This site asks a binder to cover exposed methionine, valine and leucine side chains while satisfying the polar groups and backbone around them. It spans strands and loops of a CUB domain from the Drosophila melanogaster cubilin homolog, and the binder was a nanobody. All structures and binding changes described here were predicted by computation, not measured.

Target: CNGMLSAQSGRLRYPPEGTGYEHNAQCAWVIRTNESLVVNVTFNSFDVEDSTECRFDWLQINDGRSAAAQIIGRYCGNHLPHGGNIVSSGNQLYLWFRSDNSTAKEGFDLTWNSM

Starting nanobody: EVQLVESGGGLVQPGGSLTLSCAASGSGYIIINTAWYRQAPGKKRELVAGIRRDGSAAYMDSVKGRFTISRDNAKNSVYLQMNSLRAEDTAVYYCAALFQSERNEYYKFVYWGQGTLVTVSS

Modelled complex:
């Protein structure tokens, strides 16, 4: 559940199959496009265990290639992140998923395009 | 409100040329990035080329050397010069643009045009 996603468009679904994400997951993805383009992400679904300040399970999205990049947001619960659409400022977007040892939900499904 | 209008499509013979344009209107917004996509009948829509506000550009391998994307910031317009056209370039061409509000740099959105048809046929 990690990877460099270098296609100019695609779909990321976590978990890829099955009925919920794993306990104690630590997953990271980088979406990378051509240096002259940006990443446009649209969420198709999202369901991650809700908690105060998303302290148990979360999807964090950074505007850049790593967790050191500027944080766009940290998301949990069952509402689409950022109203369902996130656009990077450069050619990379970092996604970091974390789950604890209890309660798992459906996870998330997104598509991305370069533009 | 914003508008994004493609033009310049038409029928051309193989080896010919066309220039597509993508004109944006809407006060209070600037365009950060613009991309051209195309969709042939029965195929999924694919990226063709894109350009940043600073003029740096990217092209798919299938069009490198034949197509040139350019930008006129004063006119809020982006152009795709298509040379050496082939039958496989036949598609509806769409522009998509990333708009950013001048009042709030964190307010950004993508807008898609309605498309312009390019047919390459002898």

Numbering runs sequentially along each chain and follows no antibody scheme. Each design was compared with its parent, the best design up to that point.

## Design 1: position 108

One would expect the Lys108 to Arg variant to bind about as tightly as the parent. In CDR3, lysine grazed target Ser89, while arginine grazed target Val87. Neither made a substantial contact, and the parent stayed.

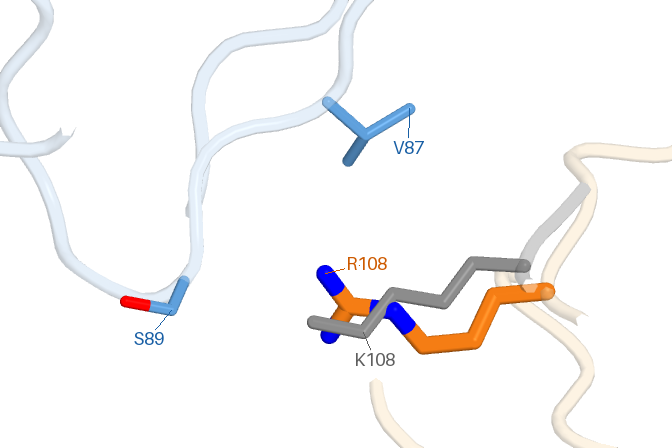
Lys108 to Arg, with the old side chain gray, the new one orange, and target Val87 and Ser89 blue. Each close-up shows one of several predicted models, with close polar atoms joined by dashes; the description keeps to bonds found in a majority of the models.

## Design 2: position 52

Consider Arg52 to Tyr: predicted affinity was lowered. This CDR2 arginine had rested on target Ser36 and hydrogen-bonded to the backbone of target Ser89. The variant could not be placed reliably and was dropped. A rigid ring may have fitted poorly where a flexible chain had lain.

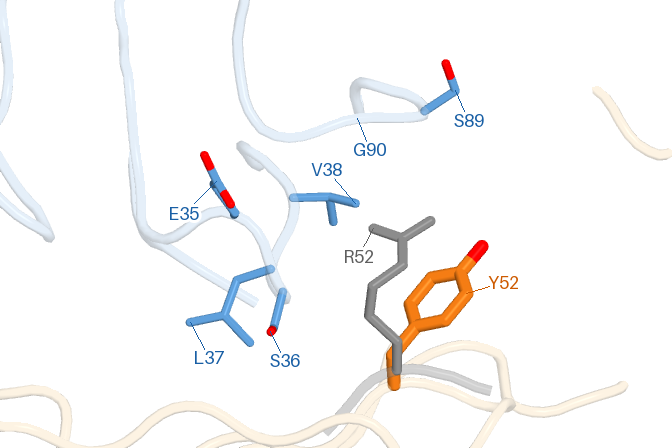
Arg52 to Tyr, near target Glu35, Ser36 and Ser89.

## Design 3: positions 50 and 108

Following Gly50 to Val and Lys108 to Thr, computed affinity decreased sharply. The old residues had only brushed target Leu37 and Ser89, respectively, and the variant had no dependable pose. Valine may have crowded a spot where glycine left room, but the swaps were not separated. Neither was kept.

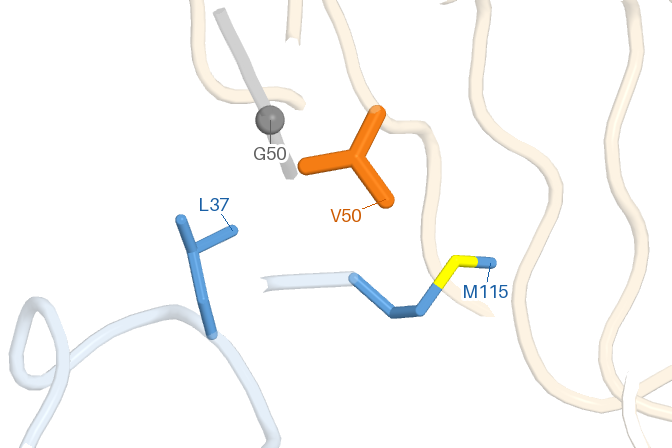
Gly50 to Val, near target Leu37 and Met115.

## Design 4: position 106

Were Tyr106 to Leu adopted, the target would be held about equally tightly, by prediction. This CDR3 tyrosine had no lasting target contact, and leucine only skimmed target Gln70. Binder Leu47 also lost its packing on target Gln8. The parent stayed.

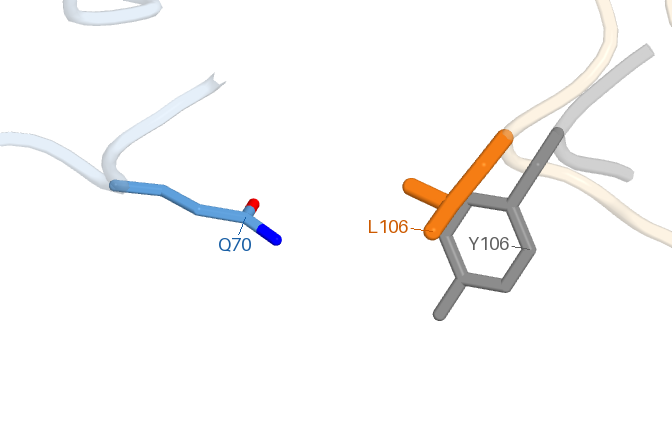
Tyr106 to Leu, near target Gln70.

## Design 5: positions 106 and 107

Tyr106 to Leu with Tyr107 to Arg gave essentially no change in predicted affinity. Neither CDR3 position engaged the target steadily before or after. Binder Met60 gained packing on target Gln8 without evident benefit, and the swaps were set aside.

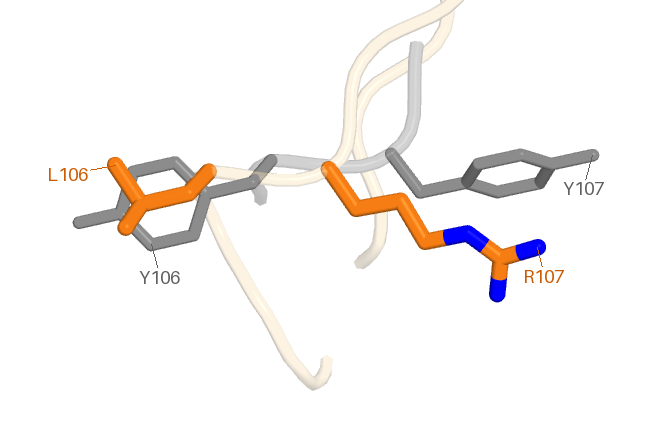
Tyr106 to Leu and Tyr107 to Arg, with no target residue close enough to draw.

## Design 6: positions 98 and 110

Swapping Leu98 to Phe and Val110 to Asp badly hurt predicted binding. In the parent, both CDR3 residues lay against target Met115, with the leucine also on target Val87 and the valine on target Asn40. No convincing complex emerged, and the parent stayed. A bulky ring, a charge buried beside methionine, or both could have been responsible.

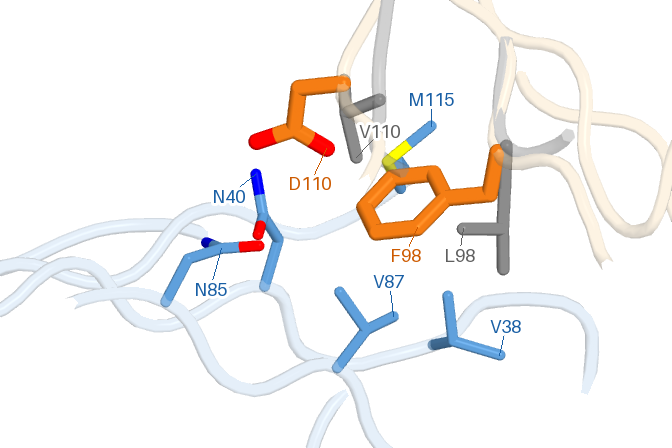
Leu98 to Phe and Val110 to Asp, laid onto the parent's pose near target Asn40, Val87 and Met115.

## Design 7: positions 33, 58 and 98

One would expect the variant combining Asn33 to Ile, Ala58 to Val and Leu98 to Val to bind more weakly. Asn33, in CDR1, had packed against target Val38 and Met115 and hydrogen-bonded to the latter's backbone, which an isoleucine side chain cannot do. Binder Ala58 had sat against target Asn34 and Leu37, and binder Leu98 against target Val87 and Met115. The new pose was uncertain and no single swap could be blamed. The parent stayed.

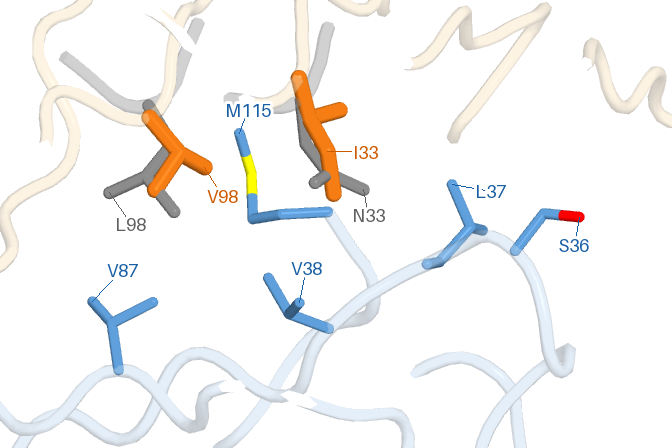
Asn33 to Ile and Leu98 to Val, near target Val38, Val87 and Met115.

## Design 8: positions 52 and 97

Consider Arg52 to Lys with Ala97 to Ser: modelled affinity was neither clearly raised nor lowered. Lysine kept the packing on target Ser36 but lost the bond to target Ser89, suggesting that this bond was dispensable. Serine, like alanine, hardly met target Met115, and binder Asn33 lost its packing on target Val38. Neither swap was kept.

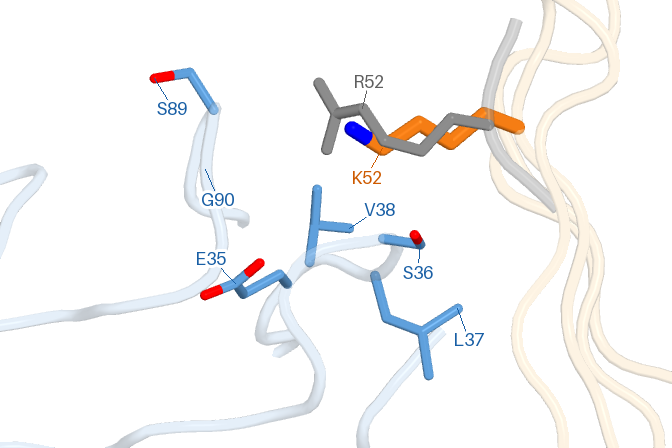
Arg52 to Lys, near target Glu35, Ser36 and Ser89.

## Design 9: position 31

Following Ile31 to Val, predicted affinity increased. Neither side chain at this CDR1 position held a steady target contact. Binder Met60 gained packing on target Gln8, but that had brought no benefit in design 5, so the contacts did not explain the gain. This design became the parent.

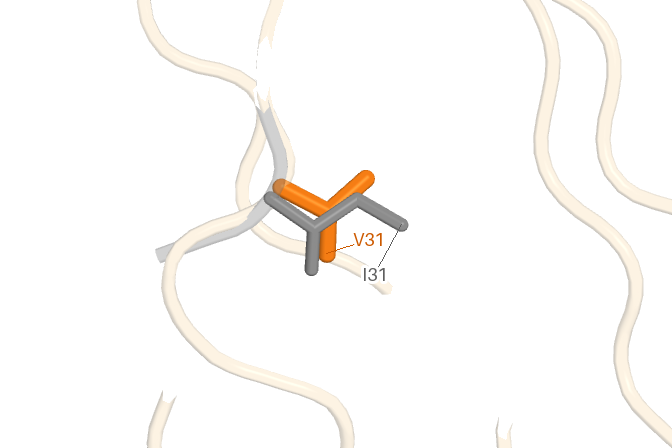
Ile31 to Val, with no target residue close enough to draw.

## Design 10: positions 35 and 57

Were Ala35 to Leu and Ala57 to Trp adopted, the expected hold on the target would be far weaker. Ala35, in CDR1, had sat against target Met115, while Ala57, in CDR2, just reached target Ser36. Either larger side chain might have pushed the surfaces apart, though no reliable pose showed this. Both were dropped.

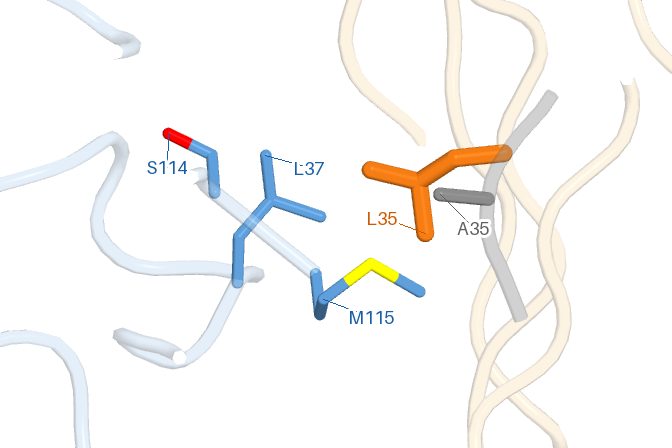
Ala35 to Leu, near target Leu37, Ser114 and Met115.

## Design 11: position 106

Tyr106 to Leu, now on the Val31 parent, gave no appreciable change in computed affinity. Neither side chain engaged the target steadily, and binder Val110 lost its packing on target Asn40. The parent stayed.

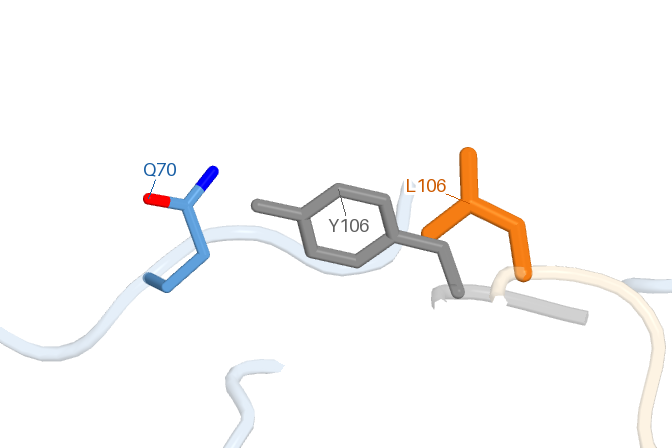
Tyr106 to Leu, near target Gln70.

## Design 12: positions 35 and 98

Swapping Ala35 to Val and Leu98 to Tyr greatly hurt predicted binding. Valine still met target Met115, while tyrosine kept target Val87 but traded Met115 for Val38. Binder Ala96 gained packing on target Met115, and binder Met60 left target Gln8. Extra bulk at either position may have distorted the fit around the methionine. Neither swap was kept.

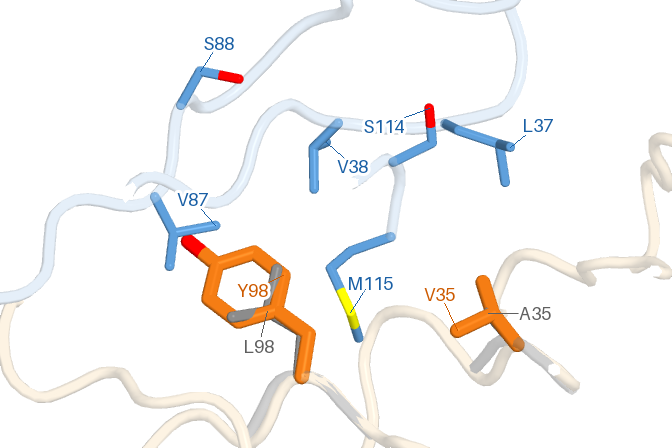
Ala35 to Val and Leu98 to Tyr, near target Val38, Val87 and Met115.

## Design 13: positions 98, 106 and 110

One would expect the variant with Leu98 to Lys, Tyr106 to Arg and Val110 to Ser to bind far more weakly. Two nonpolar contacts with target Met115 were replaced by a charge and a hydroxyl, plausibly costly to bury, while binder position 106 had lacked a steady partner. The variant had no trustworthy pose and was dropped.

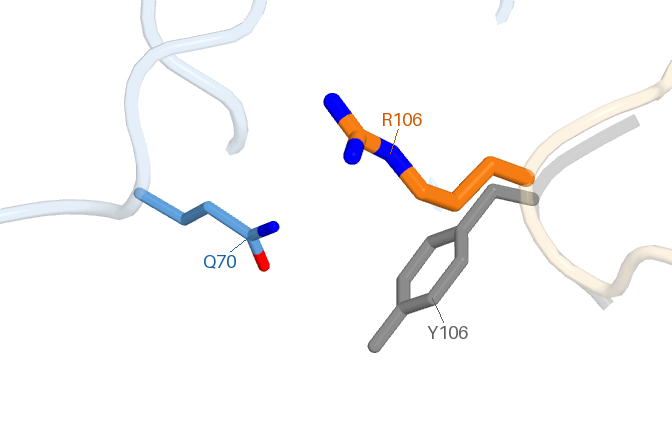
Tyr106 to Arg, laid onto the parent's pose near target Gln70.

## Design 14: positions 52, 97 and 110

Consider Arg52 to Trp, Ala97 to Gln and Val110 to Tyr: predicted affinity was greatly lowered. The arginine had lain on target Ser36, the alanine had brushed target Met115, and the valine had covered target Asn40 and Met115. Crowding was a plausible cause, but the variant could not be placed with confidence. The parent stayed.

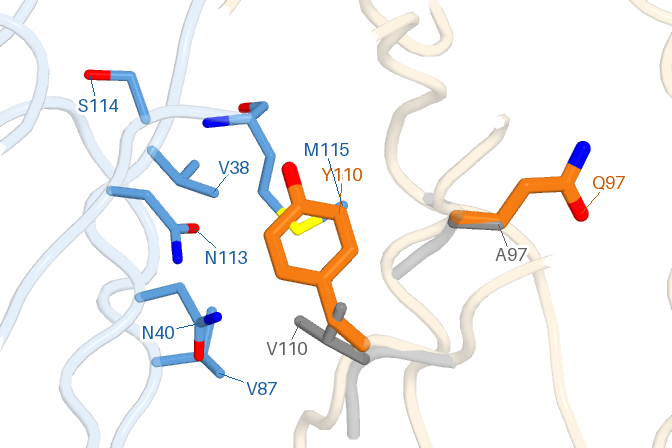
Ala97 to Gln and Val110 to Tyr, laid onto the parent's pose near target Val38, Asn40 and Met115.

## Design 15: positions 98, 106 and 108

Following Leu98 to Thr, Tyr106 to Leu and Lys108 to Arg, computed affinity increased greatly. Where lysine had grazed target Ser89, arginine formed a salt bridge with target Asp63, hydrogen-bonded to the backbone of target Val87, and lay along target Val87, Ser88 and Ser89. Binder position 106, previously unengaged, now packed against target Gln70 and Ile72. Threonine replaced the packing of binder Leu98 with light contact to target Val38, Val87 and Met115.

Elsewhere, binder Tyr37 and Trp112 closed onto target Met115, and binder Ser56 hydrogen-bonded to target Ser36. Binder Asn33 and Met60 lost their packing on target Met115 and Gln8, respectively.

The arginine and leucine swaps had each been neutral alone, so a smaller residue at 98 may have let CDR3 settle where both could engage, although no variant isolated this. All three were carried forward.

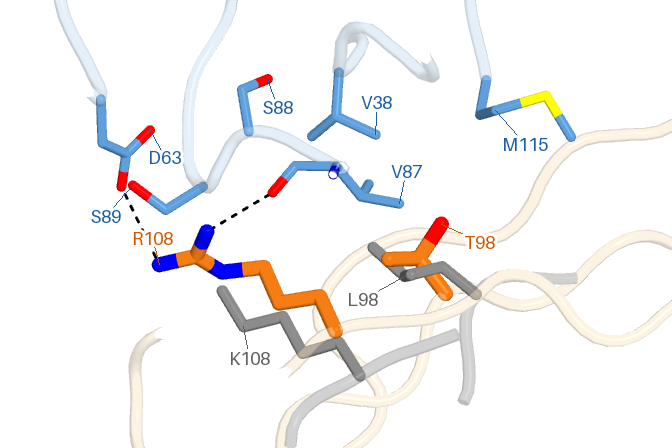
Leu98 to Thr and Lys108 to Arg, near target Asp63, Val87, Ser89 and Met115.

## Design 16: positions 98 and 105

With Thr98 to Val and Glu105 to Pro, the target was predicted to be held more tightly. Valine, shaped like threonine but with a methyl for its hydroxyl, turned light contact into packing on target Val38 and Met115. Binder Asn33 regained packing on target Met115, while binder Leu106 lost target Ile72. Binder position 105 had no steady contact either way, though proline may have stiffened CDR3, so credit could not be assigned. Both swaps were kept.

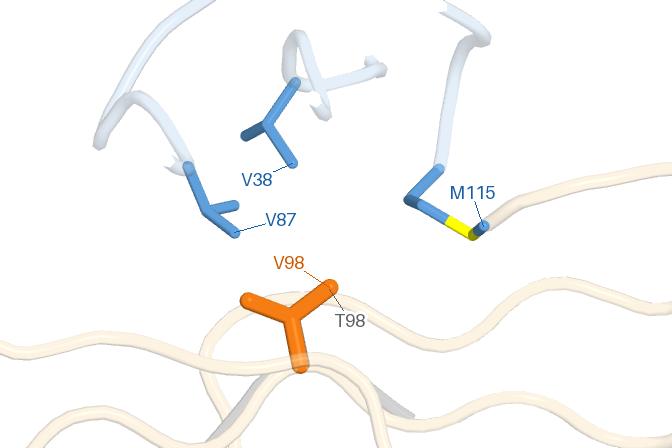
Thr98 to Val, near target Val38, Val87 and Met115.

## What the predictions favored

Design 16 was the best overall, with far stronger predicted binding than the start. It differed from the start in carrying Val31, Val98, Pro105, Leu106 and Arg108.

Final nanobody: EVQLVESGGGLVQPGGSLTLSCAASGSGYIVINTAWYRQAPGKKRELVAGIRRDGSAAYMDSVKGRFTISRDNAKNSVYLQMNSLRAEDTAVYYCAAVFQSERNPLYRFVYWGQGTLVTVSS

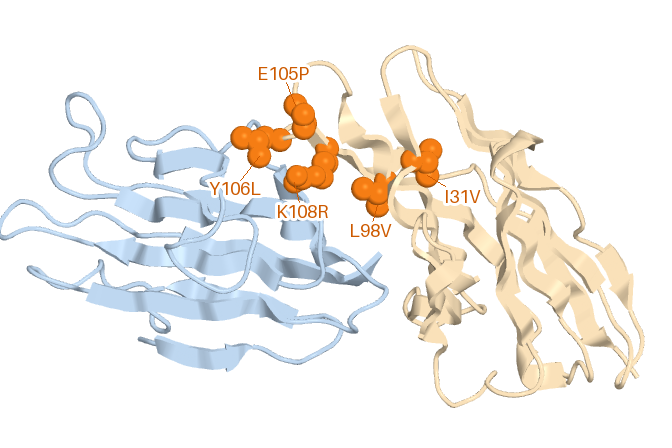
The final complex, with the target pale blue, the binder pale orange, and side chains that differ from the start as orange spheres.

The predictions favored a close, largely nonpolar enclosure of target Met115, built from compact binder residues Ala35, Val98 and Val110 and the framework rings Tyr37 and Trp112. Binder Ala58 extended the packing to target Asn34 and Leu37, and binder Leu47 to target Gln8.

Around this, they favored polar side chains that reached the target's backbone: binder Asn33 to Ser36 and Met115, binder Tyr37 to Ser114, and binder Arg52 to Glu35, with lysine also tolerated at 52. Binder Ser56 added a hydrogen bond to target Ser36. In CDR3, they favored Arg108 against target Asp63 and Val87, and Leu106 against target Gln70, a pairing seen only with a small branched residue at 98.

They disfavored aromatic rings at binder position 52 and, on the evidence of combined swaps only, added bulk at 35, 50, 57 or 97, loss of Asn33, and rings or charges at 98 and 110.